# Fitting an antibody to an acidic protein surface

A surface crowded with aspartate and glutamate poses a chemical problem: carboxylates hold water tightly, and a binder must compensate for any water it displaces. The target here, a putative acyl carrier protein from Actinomycetes, presented such a site, interspersed with nonpolar side chains.

Target sequence: MSSEFSIDDLKRILAEGAGGENELTGDIEDVAFEDLGYDSLALLETGSRIGREYGVEFEDTAFVDVDTPRDLVDVVNAHLPAHAARG

Starting antibody Fv: VH: QVQLVQSGAEVKKPGSSVKVSCKASGYTPKSNRISWVRQAPGQGLEYLGIIYPNSGKANYNEKFKGRVTITADKSTSTAYMELSSLRSEDTAVYYCARRVYSVEPGGSYEMVWGQGTMVTVSS VL: DVVMTQSPLSLPVTLGQPASISCRSSQSVEYRRLLHSLYWFQQRPGQSPRRLIYEVSIRDSGVPDRFSGSGSGTDFTLKISRVEAEDVGVYYCMQKQRGIWTFGQGTKLEIK

Backbone model:
């Protein structure tokens, strides 16, 4: 059972949610969410879905200072048990 | 903990170029982008741009587009800012910075800054 | 072009008293419920800048709770509830829009 959240995991969740028609193939990790077609409400929904799927309780503010998919992946991994134990 | 260490002070002539380095050490999460800011003596802060080392993508303040080039070397965890066609107005301390998310205390963000690099352009 | 205007530019304050710094953006900080891209920075004499506040009101890690931010639309405020000697320095607001940071001109806080 994986204890790491990946960019592919994020791509899957984004595709299932508010931006289901957006093309997420390729190297999107450092592309701003604005340029991928995702607004703050879509990111809030995405965080909620991740929290439910991975059993994680995020602070209300956990995703407010993310700009790119890589930022979001890092925040999620900081909350996972294996990564939370590392710090 | 993350630390950012910048290259030493430089004295340059007008019309030349300068390249300032910023090396990250310590823990470096996957989101390792580096922002660049400068400050002329007695003046406020001014944004130059950002590099995303993993993709090599950079974005620039339009004011400096065409004169500034920001790059990164992932193998050495080092970002670089090069400013060309130097003028006396480019005399400033140049800073690099990165954002870090910490689960403790309370799941919050902070920024880590380099110590600054003084670049003097003598007229 | 976004312009960030701070007031006052010079702020002498008695130790232990509150301080308040205003920041106005020439354009709405754009809103969406979660995206007020408004930040506050501190720079102590001879030091690198330090971010204090992101998203209008959220303190960076390690920032004392005597610092607070508020505001919406185009008008924002940084408050220090009780100024300490270590708070001397220059304070900047900043708006981030499409990855570009625009700083205010700064407010120099001094103990009088």
């Amino acid at each position: 059972m994986s204890s790491e959240f990946s960019i592919d995991d994020l791509k899957r969740i984004l595709a299932e949610g508010a931006g289901g028609e957006n093309e997420l193939t390729g190297d999107i990790e450092d592309v701003a969410f604005e340029d991928l077609g995702y607004d703050s409400l879509a990111l809030l929904e995405t965080g909620s879905r991740i929290g439910r799927e991975y059993g994680v309780e995020f602070e209300d503010t956990a995703f407010v200072d993310v700009d790119t998919p890589r930022d979001l992946v890092d925040v999620v991994n900081a909350h996972l048990p294996a990564h939370a134990a590392r710090g | 903990q993350v630390q950012l260490v910048q290259s030493g002070a430089e004295v340059k002539k007008p019309g030349s170029s300068v390249k300032v380095s910023c090396k990250a050490s310590g823990y470096t999460p996957k989101s390792n982008r580096i922002s660049w800011v400068r400050q002329a003596p007695g003046q406020g802060l001014e944004y130059l741009g950002i590099i995303y080392p993993n993709s090599g993508k950079a974005n620039y303040n339009e004011k400096f587009k065409g004169r500034v080039t920001i790059t990164a070397d992932k193998s050495t965890s080092t970002a670089y800012m090069e400013l060309s066609s130097l003028r006396s107005e480019d005399t400033a301390v140049y800073y690099c910075a990165r954002r870090v998310y910490s689960v403790e205390p309370g799941g919050s963000y902070e920024m880590v800054w380099g110590q600054g690099t003084m670049v003097t352009v003598s007229s | 072009d976004v312009v960030m205007t701070q007031s006052p530019l010079s702020l002498p304050v008695t130790l232990g008293q509150p301080a308040s710094i205003s920041c106005r953006s020439s354009q709405s900080v754009e809103y969406r419920r979660l995206l007020h891209s408004l930040y506050w920075f501190q720079q102590r004499p001879g030091q690198s800048p330090r971010r204090l506040i992101y998203e209008v009101s959220i303190r960076d890690s390690g920032v004392p709770d005597r610092f607070s931010g508020s505001g919406s639309g185009t008008d924002f405020t940084l408050k220090i509830s009780r100024v300490e000697a270590e708070d001397v320095g220059v304070y900047y607001c900043m708006q981030k829009q499409r990855g570009i940071w625009t700083f205010g001109q700064g407010t120099k806080l001094e103990i009088k």

All structures and binding effects described here were computed, and none was measured experimentally. Antibody residues carry the label VH or VL, unlabelled residues belong to the target, and numbering is sequential along each chain. Each variant was compared with the parent sequence, meaning the best design up to that point.

## 1. VH p.Tyr52Lys + p.Tyr109Asn

In the modelled complex, this variant bound far less favorably than the parent sequence. VH Tyr52 had rested against Asp30 and Thr68, while VH Tyr109 had touched Asp65 and hydrogen-bonded to the Ala62 backbone. No reliable pose emerged for the variant, so the loss of aromatic packing was only a plausible explanation. The pair was discarded.

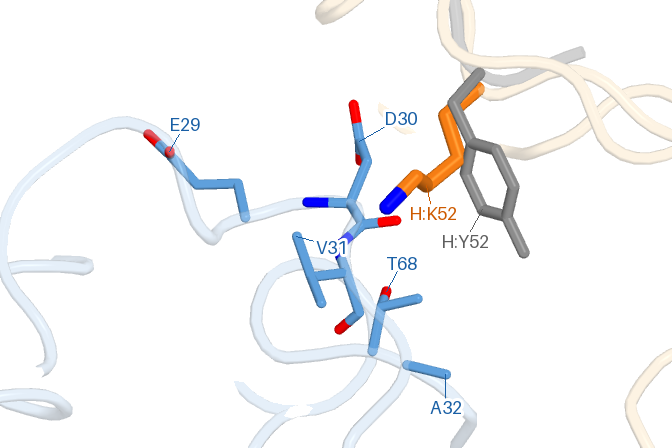
VH p.Tyr52Lys overlaid on the parent pose near Asp30 and Thr68, with the old side chain gray, the new one orange and target residues blue. In every panel, a dashed line is a polar contact in that particular model; a bond that most other predictions lack is treated as absent in the text.

## 2. VL p.Tyr54Trp + p.Ile58Ser

When these substitutions were introduced, predicted binding declined. The enlarged framework ring at VL 54 kept Val64 but exchanged Asp65 for Thr61. VL Ser58 only grazed Thr61, whereas isoleucine had covered both Thr61 and Val64. The antibody also shifted, and VH Tyr109 lost its hydrogen bond to Ala62, suggesting a disturbance that spread across the interface. Neither substitution was kept.

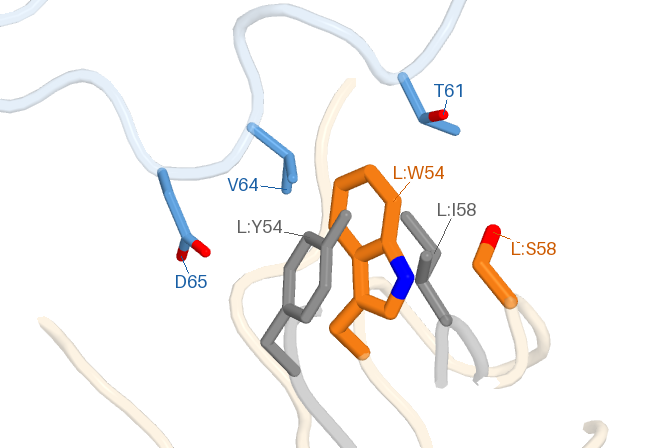
VL p.Tyr54Trp + p.Ile58Ser beside Thr61, Val64 and Asp65.

## 3. VH p.Ser55His + VL p.Arg32Asp

The predicted affinity of this variant was compromised. VH Ser55 had hydrogen-bonded to Asp30, whereas histidine merely leaned on it. VL Asp32 gained a hydrogen bond to Ser40 but replaced an arginine lying against Asp39. Lost hydrogen bonding or charge reversal near a carboxylate could have been responsible, and the parent sequence stood.

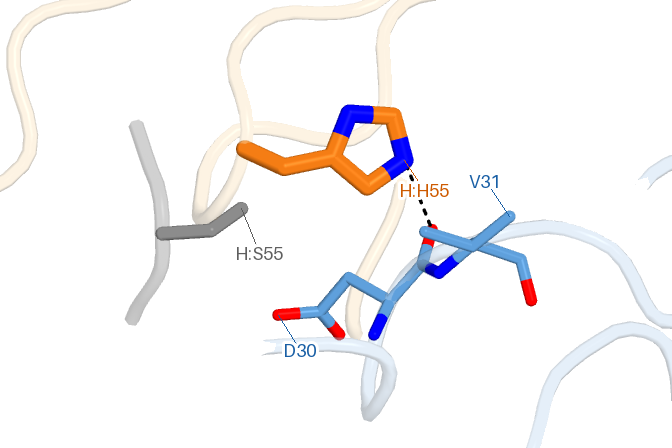
VH p.Ser55His beside Asp30 and Val31.

## 4. VH p.Tyr52Phe + p.Tyr109Phe

Introducing this pair gave an improvement in predicted binding. Each substitution removed a hydroxyl and preserved the ring. VH Phe52 stayed on Asp30 but left Thr68, which gained a hydrogen bond with VH Arg33. VH Phe109 gave up Ala62 and settled against Asp65, Val66, Asp71 and Val75, where the valines may have suited a less polar ring. Both substitutions were carried forward.

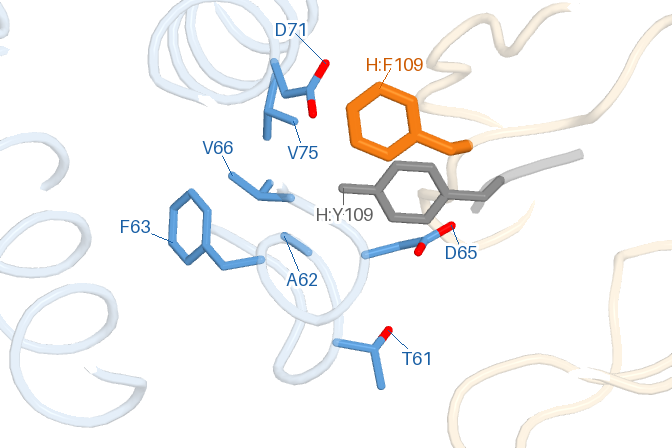
VH p.Tyr109Phe among Ala62, Asp65, Val66, Asp71 and Val75.

## 5. VL p.Arg33Glu + p.Leu35Phe

After these substitutions, computed affinity was about the same. VL Arg33 had formed a salt bridge with Asp39, while the glutamate scarcely reached Ser40. VL Phe35 retained the leucine's contact with Ser40 and added Val64, and neighboring VL Leu34 gained Ser40 and Leu41. Extra packing may have offset the lost charge pair. The parent sequence was retained.

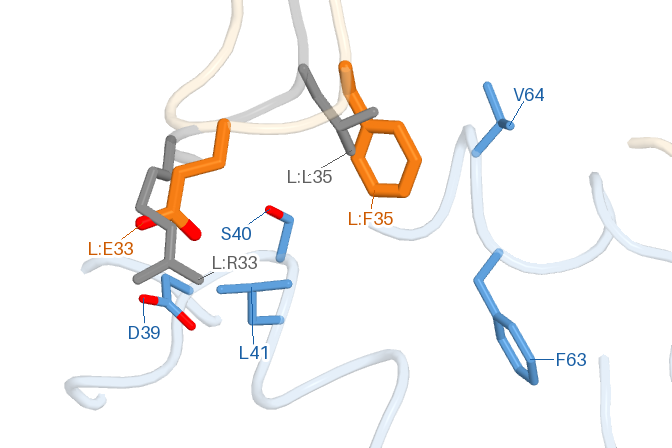
VL p.Arg33Glu + p.Leu35Phe near Asp39, Ser40, Leu41 and Val64.

## 6. VL p.Arg33Glu + p.Gly99Leu

In the computed complex, this variant bound more favorably than the parent sequence. VL Gly99, in CDR-L3, had made no lasting contact, but leucine reached Ala32 and Asp67, and VL Lys96 also packed against Asp67. VL Glu33 again forfeited the Asp39 salt bridge and now sat near the like-charged Glu34. The new packing therefore seemed the likelier source of the gain, although the leucine was never tested alone. Both substitutions entered the parent sequence.

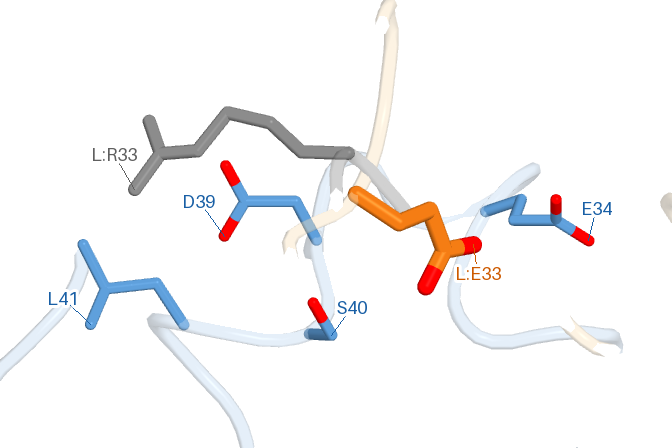
VL p.Arg33Glu near Glu34, Asp39 and Ser40.

## 7. VL p.Leu34Ile + p.Leu35Ile

When both leucines became isoleucines, predicted binding held roughly steady. Both CDR-L1 positions lost backbone hydrogen bonds to Ser40 and gained contact with Leu44. VL Ile34 remained against Leu41, and VL Ile35 against Ser40 and Val64. This looked like an even trade of polar for nonpolar contact, and it was not adopted.

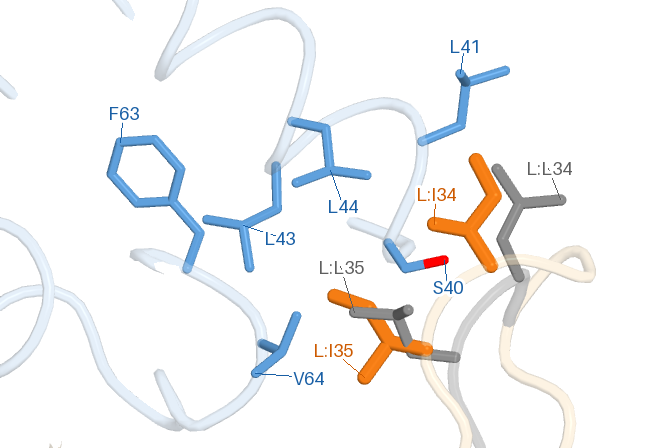
VL p.Leu34Ile + p.Leu35Ile beside Ser40, Leu41, Leu44 and Val64.

## 8. VH p.Arg99Gly + VL p.Arg32Leu

Predicted affinity for this pair was severely compromised. VH Arg99, in CDR-H3, had formed salt bridges with Asp65, Asp67 and Asp71 and a hydrogen bond to the Asp65 backbone. Arginine's broad, positively charged tip can serve several carboxylates at once, and glycine offered no substitute. The pose shifted, and VH Tyr101 and VH Val103 left Ala78. VL Arg32 had only brushed Asp39, so the lack of contact from its replacement probably mattered less. The variant was dropped.

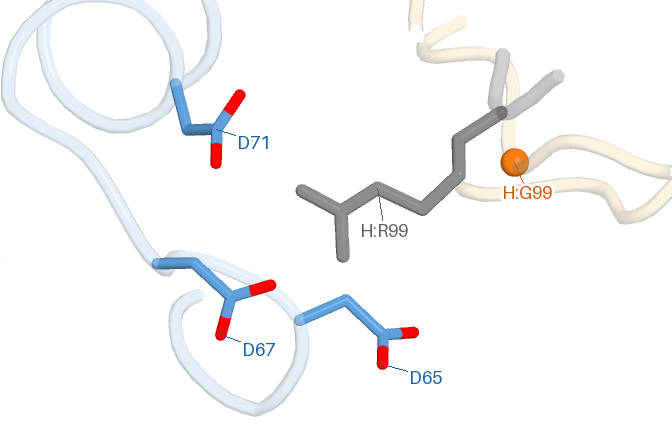
VH p.Arg99Gly facing Asp65, Asp67 and Asp71.

## 9. VL p.Leu34Val + p.Lys96Phe

Introducing these substitutions brought a steep decline in predicted binding. VL Lys96 had formed salt bridges with Asp65 and Asp67, while VL Leu34 had touched Leu41 and hydrogen-bonded to Ser40 through its backbone. The variant could not be placed with confidence, leaving its contacts unknown. Removing a positive charge from the aspartate cluster was the more plausible cause. The parent sequence stayed unchanged.

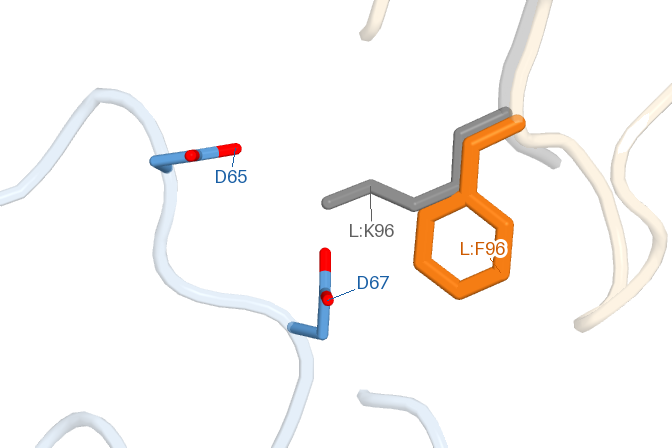
VL p.Lys96Phe overlaid on the parent pose beside Asp65 and Asp67.

## 10. VH p.Gly106Ser + VL p.Ile58Tyr

After this pair of substitutions, modelled affinity was essentially the same. VH 106 remained at the fringe, skimming Glu59 as either glycine or serine. VL Tyr58 added Val64 to the isoleucine's Thr61 contact, but VL Glu55 approached the like-charged Asp65 and VL Leu35 lost its hydrogen bond to Ser40. These effects may have cancelled, and neither substitution was kept.

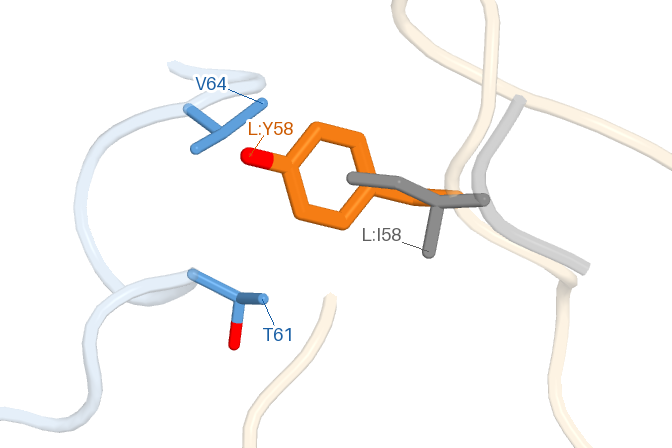
VL p.Ile58Tyr beside Thr61 and Val64.

## 11. VH p.Asn54Asp + p.Ser108Tyr

In the modelled complex, this variant bound more favorably than the parent sequence. VH Asn54 had lain against Arg70, a basic residue amid the target's acids. Aspartate, of nearly identical shape, preserved that packing and added a salt bridge. VH 108 made no stable contact before or after, so the new charge pair was the readier explanation. Indirect effects remained possible, since VH Tyr101 and VL Tyr31 also gained contacts. Both substitutions were carried forward.

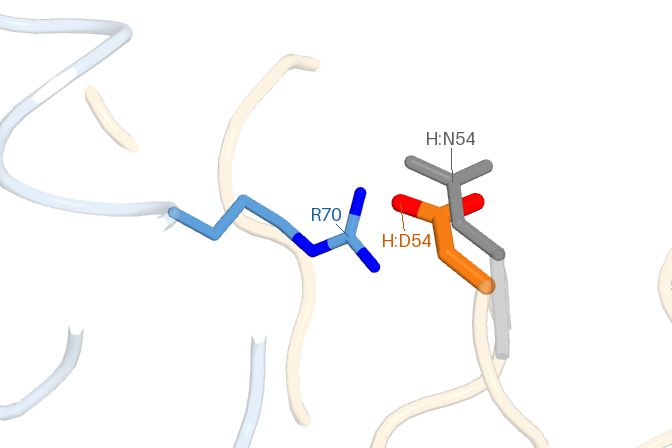
VH p.Asn54Asp beside Arg70.

## 12. VL p.Tyr31Phe + p.Arg98Ile

When these substitutions were introduced, predicted binding fell sharply. VL Tyr31 had hydrogen-bonded to Asp39 and lain along Ser40 and Leu41, but phenylalanine made no persistent contact. VL Ile98 still touched Glu34 but lacked the arginine's hydrogen bonds there and its salt bridge with Asp35. The pose moved as well. Either loss of polar anchoring could have contributed, and the pair was rejected.

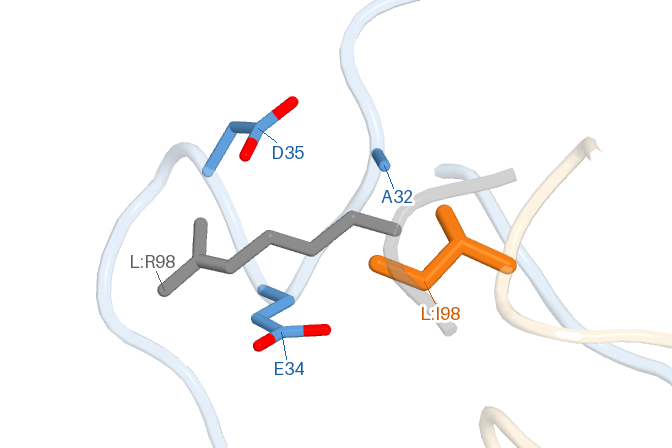
VL p.Arg98Ile near Ala32, Glu34 and Asp35.

## 13. VL p.Gln97Asn + p.Arg98Asn

Computed affinity for this variant was compromised. VL 97 hardly met Glu34 with either side chain. VL Asn98 stayed against Glu34 without the earlier hydrogen bonds, and a neutral hydrogen bond replaced the Asp35 salt bridge. This suggested that polarity alone could not replace arginine's charge and reach. The parent sequence was retained.

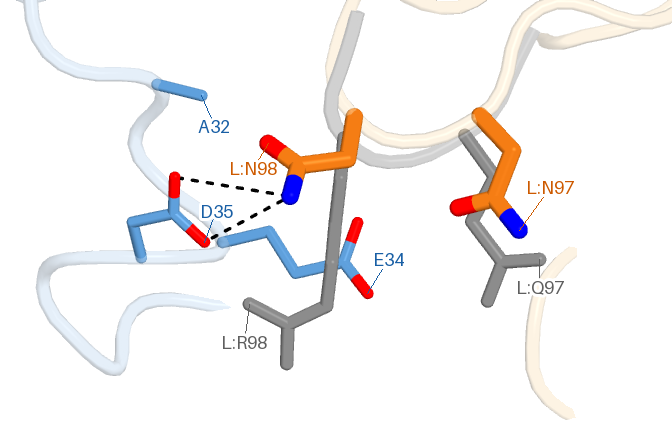
VL p.Gln97Asn + p.Arg98Asn near Ala32, Glu34 and Asp35.

## 14. VH p.Ser55Trp + VL p.Ile58Leu

Introducing this pair produced a decline in predicted binding. VH Trp55 spread over Asp30 and Val31 but lost the serine's hydrogen bond to Asp30, and VH Lys57 parted from both residues. VL Leu58 kept Thr61 and lost Val64. As with histidine earlier, a ring at VH 55 seemed a poor exchange for a small hydroxyl, though neither was tested alone. The variant was set aside.

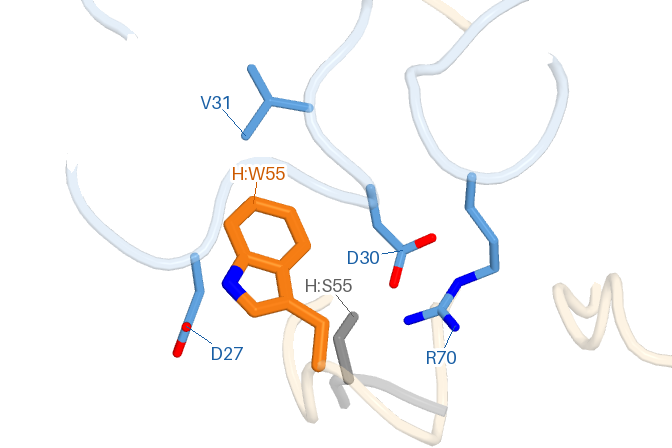
VH p.Ser55Trp near Asp27, Asp30, Val31 and Arg70.

## 15. VH p.Ser31Leu + VL p.Leu35Thr

After these substitutions, predicted affinity was lower. VH Ser31 had hydrogen-bonded to Asp71 and Asp74, and VL Leu35 had rested on Ser40 and Leu44. Neither replacement held a steady contact, presumably because leucine lacked the hydroxyl and threonine lacked the nonpolar reach. Neither was carried forward.

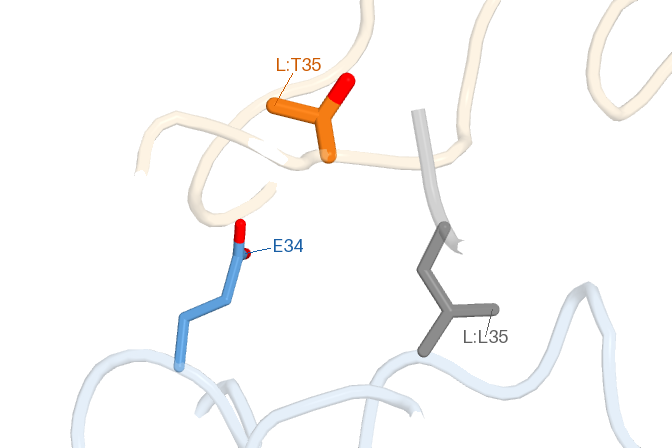
VL p.Leu35Thr with target Glu34, showing the parent antibody overlaid on the variant's pose.

## 16. VH p.Phe52Val + p.Arg99Asn

In the computed complex, this variant bound far less favorably than the parent sequence. VH Val52 kept Asp30 but lost Thr68. VH Asn99 reproduced none of the arginine's interactions with Asp65, Asp67 and Asp71, and the antibody shifted. Together with variant 8, this pointed to a need for a long, positively charged side chain at VH 99. The pair was discarded.

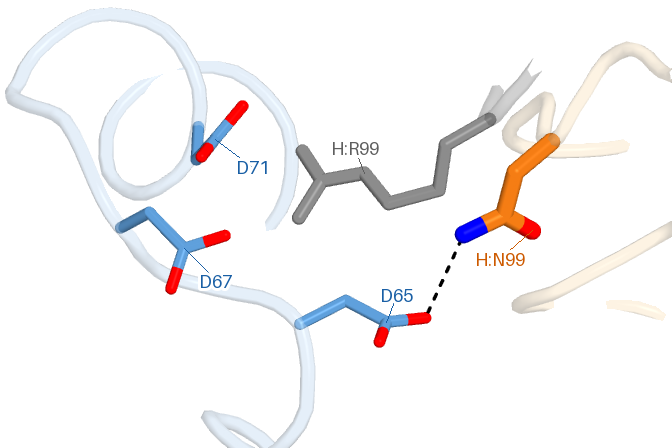
VH p.Arg99Asn facing Asp65, Asp67 and Asp71.

## 17. VL p.Leu34Val + p.Tyr54Arg

When this pair was introduced, predicted binding held about steady. VL Val34 kept the leucine's Leu44 contact and added Ser40 and Leu41, while VL Arg54 lay against Val64 as tyrosine had. Packing lost elsewhere, and the approach of VL Glu33 to Asp39, may have balanced the gains. The apparent tolerance of valine further implicated VL p.Lys96Phe in variant 9. The parent sequence stood.

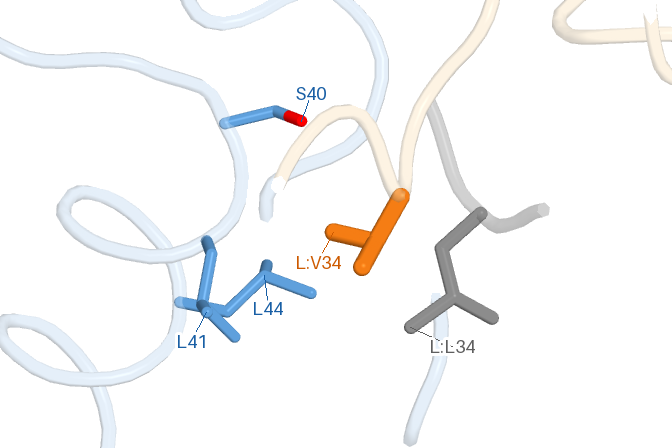
VL p.Leu34Val beside Ser40, Leu41 and Leu44.

## The resulting design and its lessons

Variant 11 was the best overall, with predicted binding far better than that of the starting antibody. It carried VH p.Tyr52Phe + p.Asn54Asp + p.Ser108Tyr + p.Tyr109Phe and VL p.Arg33Glu + p.Gly99Leu, and its interface was modelled with confidence.

Final sequence: VH: QVQLVQSGAEVKKPGSSVKVSCKASGYTPKSNRISWVRQAPGQGLEYLGIIFPDSGKANYNEKFKGRVTITADKSTSTAYMELSSLRSEDTAVYYCARRVYSVEPGGYFEMVWGQGTMVTVSS VL: DVVMTQSPLSLPVTLGQPASISCRSSQSVEYRELLHSLYWFQQRPGQSPRRLIYEVSIRDSGVPDRFSGSGSGTDFTLKISRVEAEDVGVYYCMQKQRLIWTFGQGTKLEIK

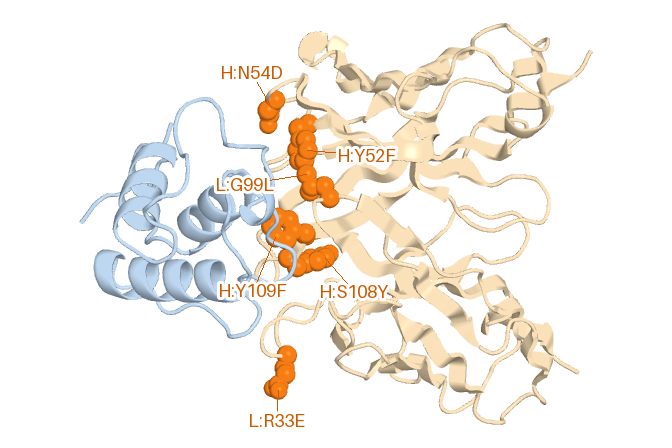
The whole final complex, with the target pale blue, the antibody pale orange and side chains that differ from the start as orange spheres.

Because substitutions came in pairs, preferences at single positions remained inferences. The predictions favored a positively charged center, with VH Arg99, VH Arg33 and VL Lys96 facing the cluster of Asp65, Asp67 and Asp71. They also favored matching charges locally, with VL Arg98 at Glu34 and Asp35, and VH Asp54 opposite Arg70.

Around those charges, the predictions favored hydroxyls that met carboxylates, at VH Ser31, VH Ser55 and VL Tyr31. Phenylalanine suited VH 52 and VH 109, and leucine suited VL 99, while VL 34 and VL 35 accepted several hydrophobic side chains. The changes to avoid, on these predictions, were neutralizing VH 99, VL 96 or VL 98, removing the VH 52 and VH 109 rings, and trading a hydrogen bond to a carboxylate for mere bulk.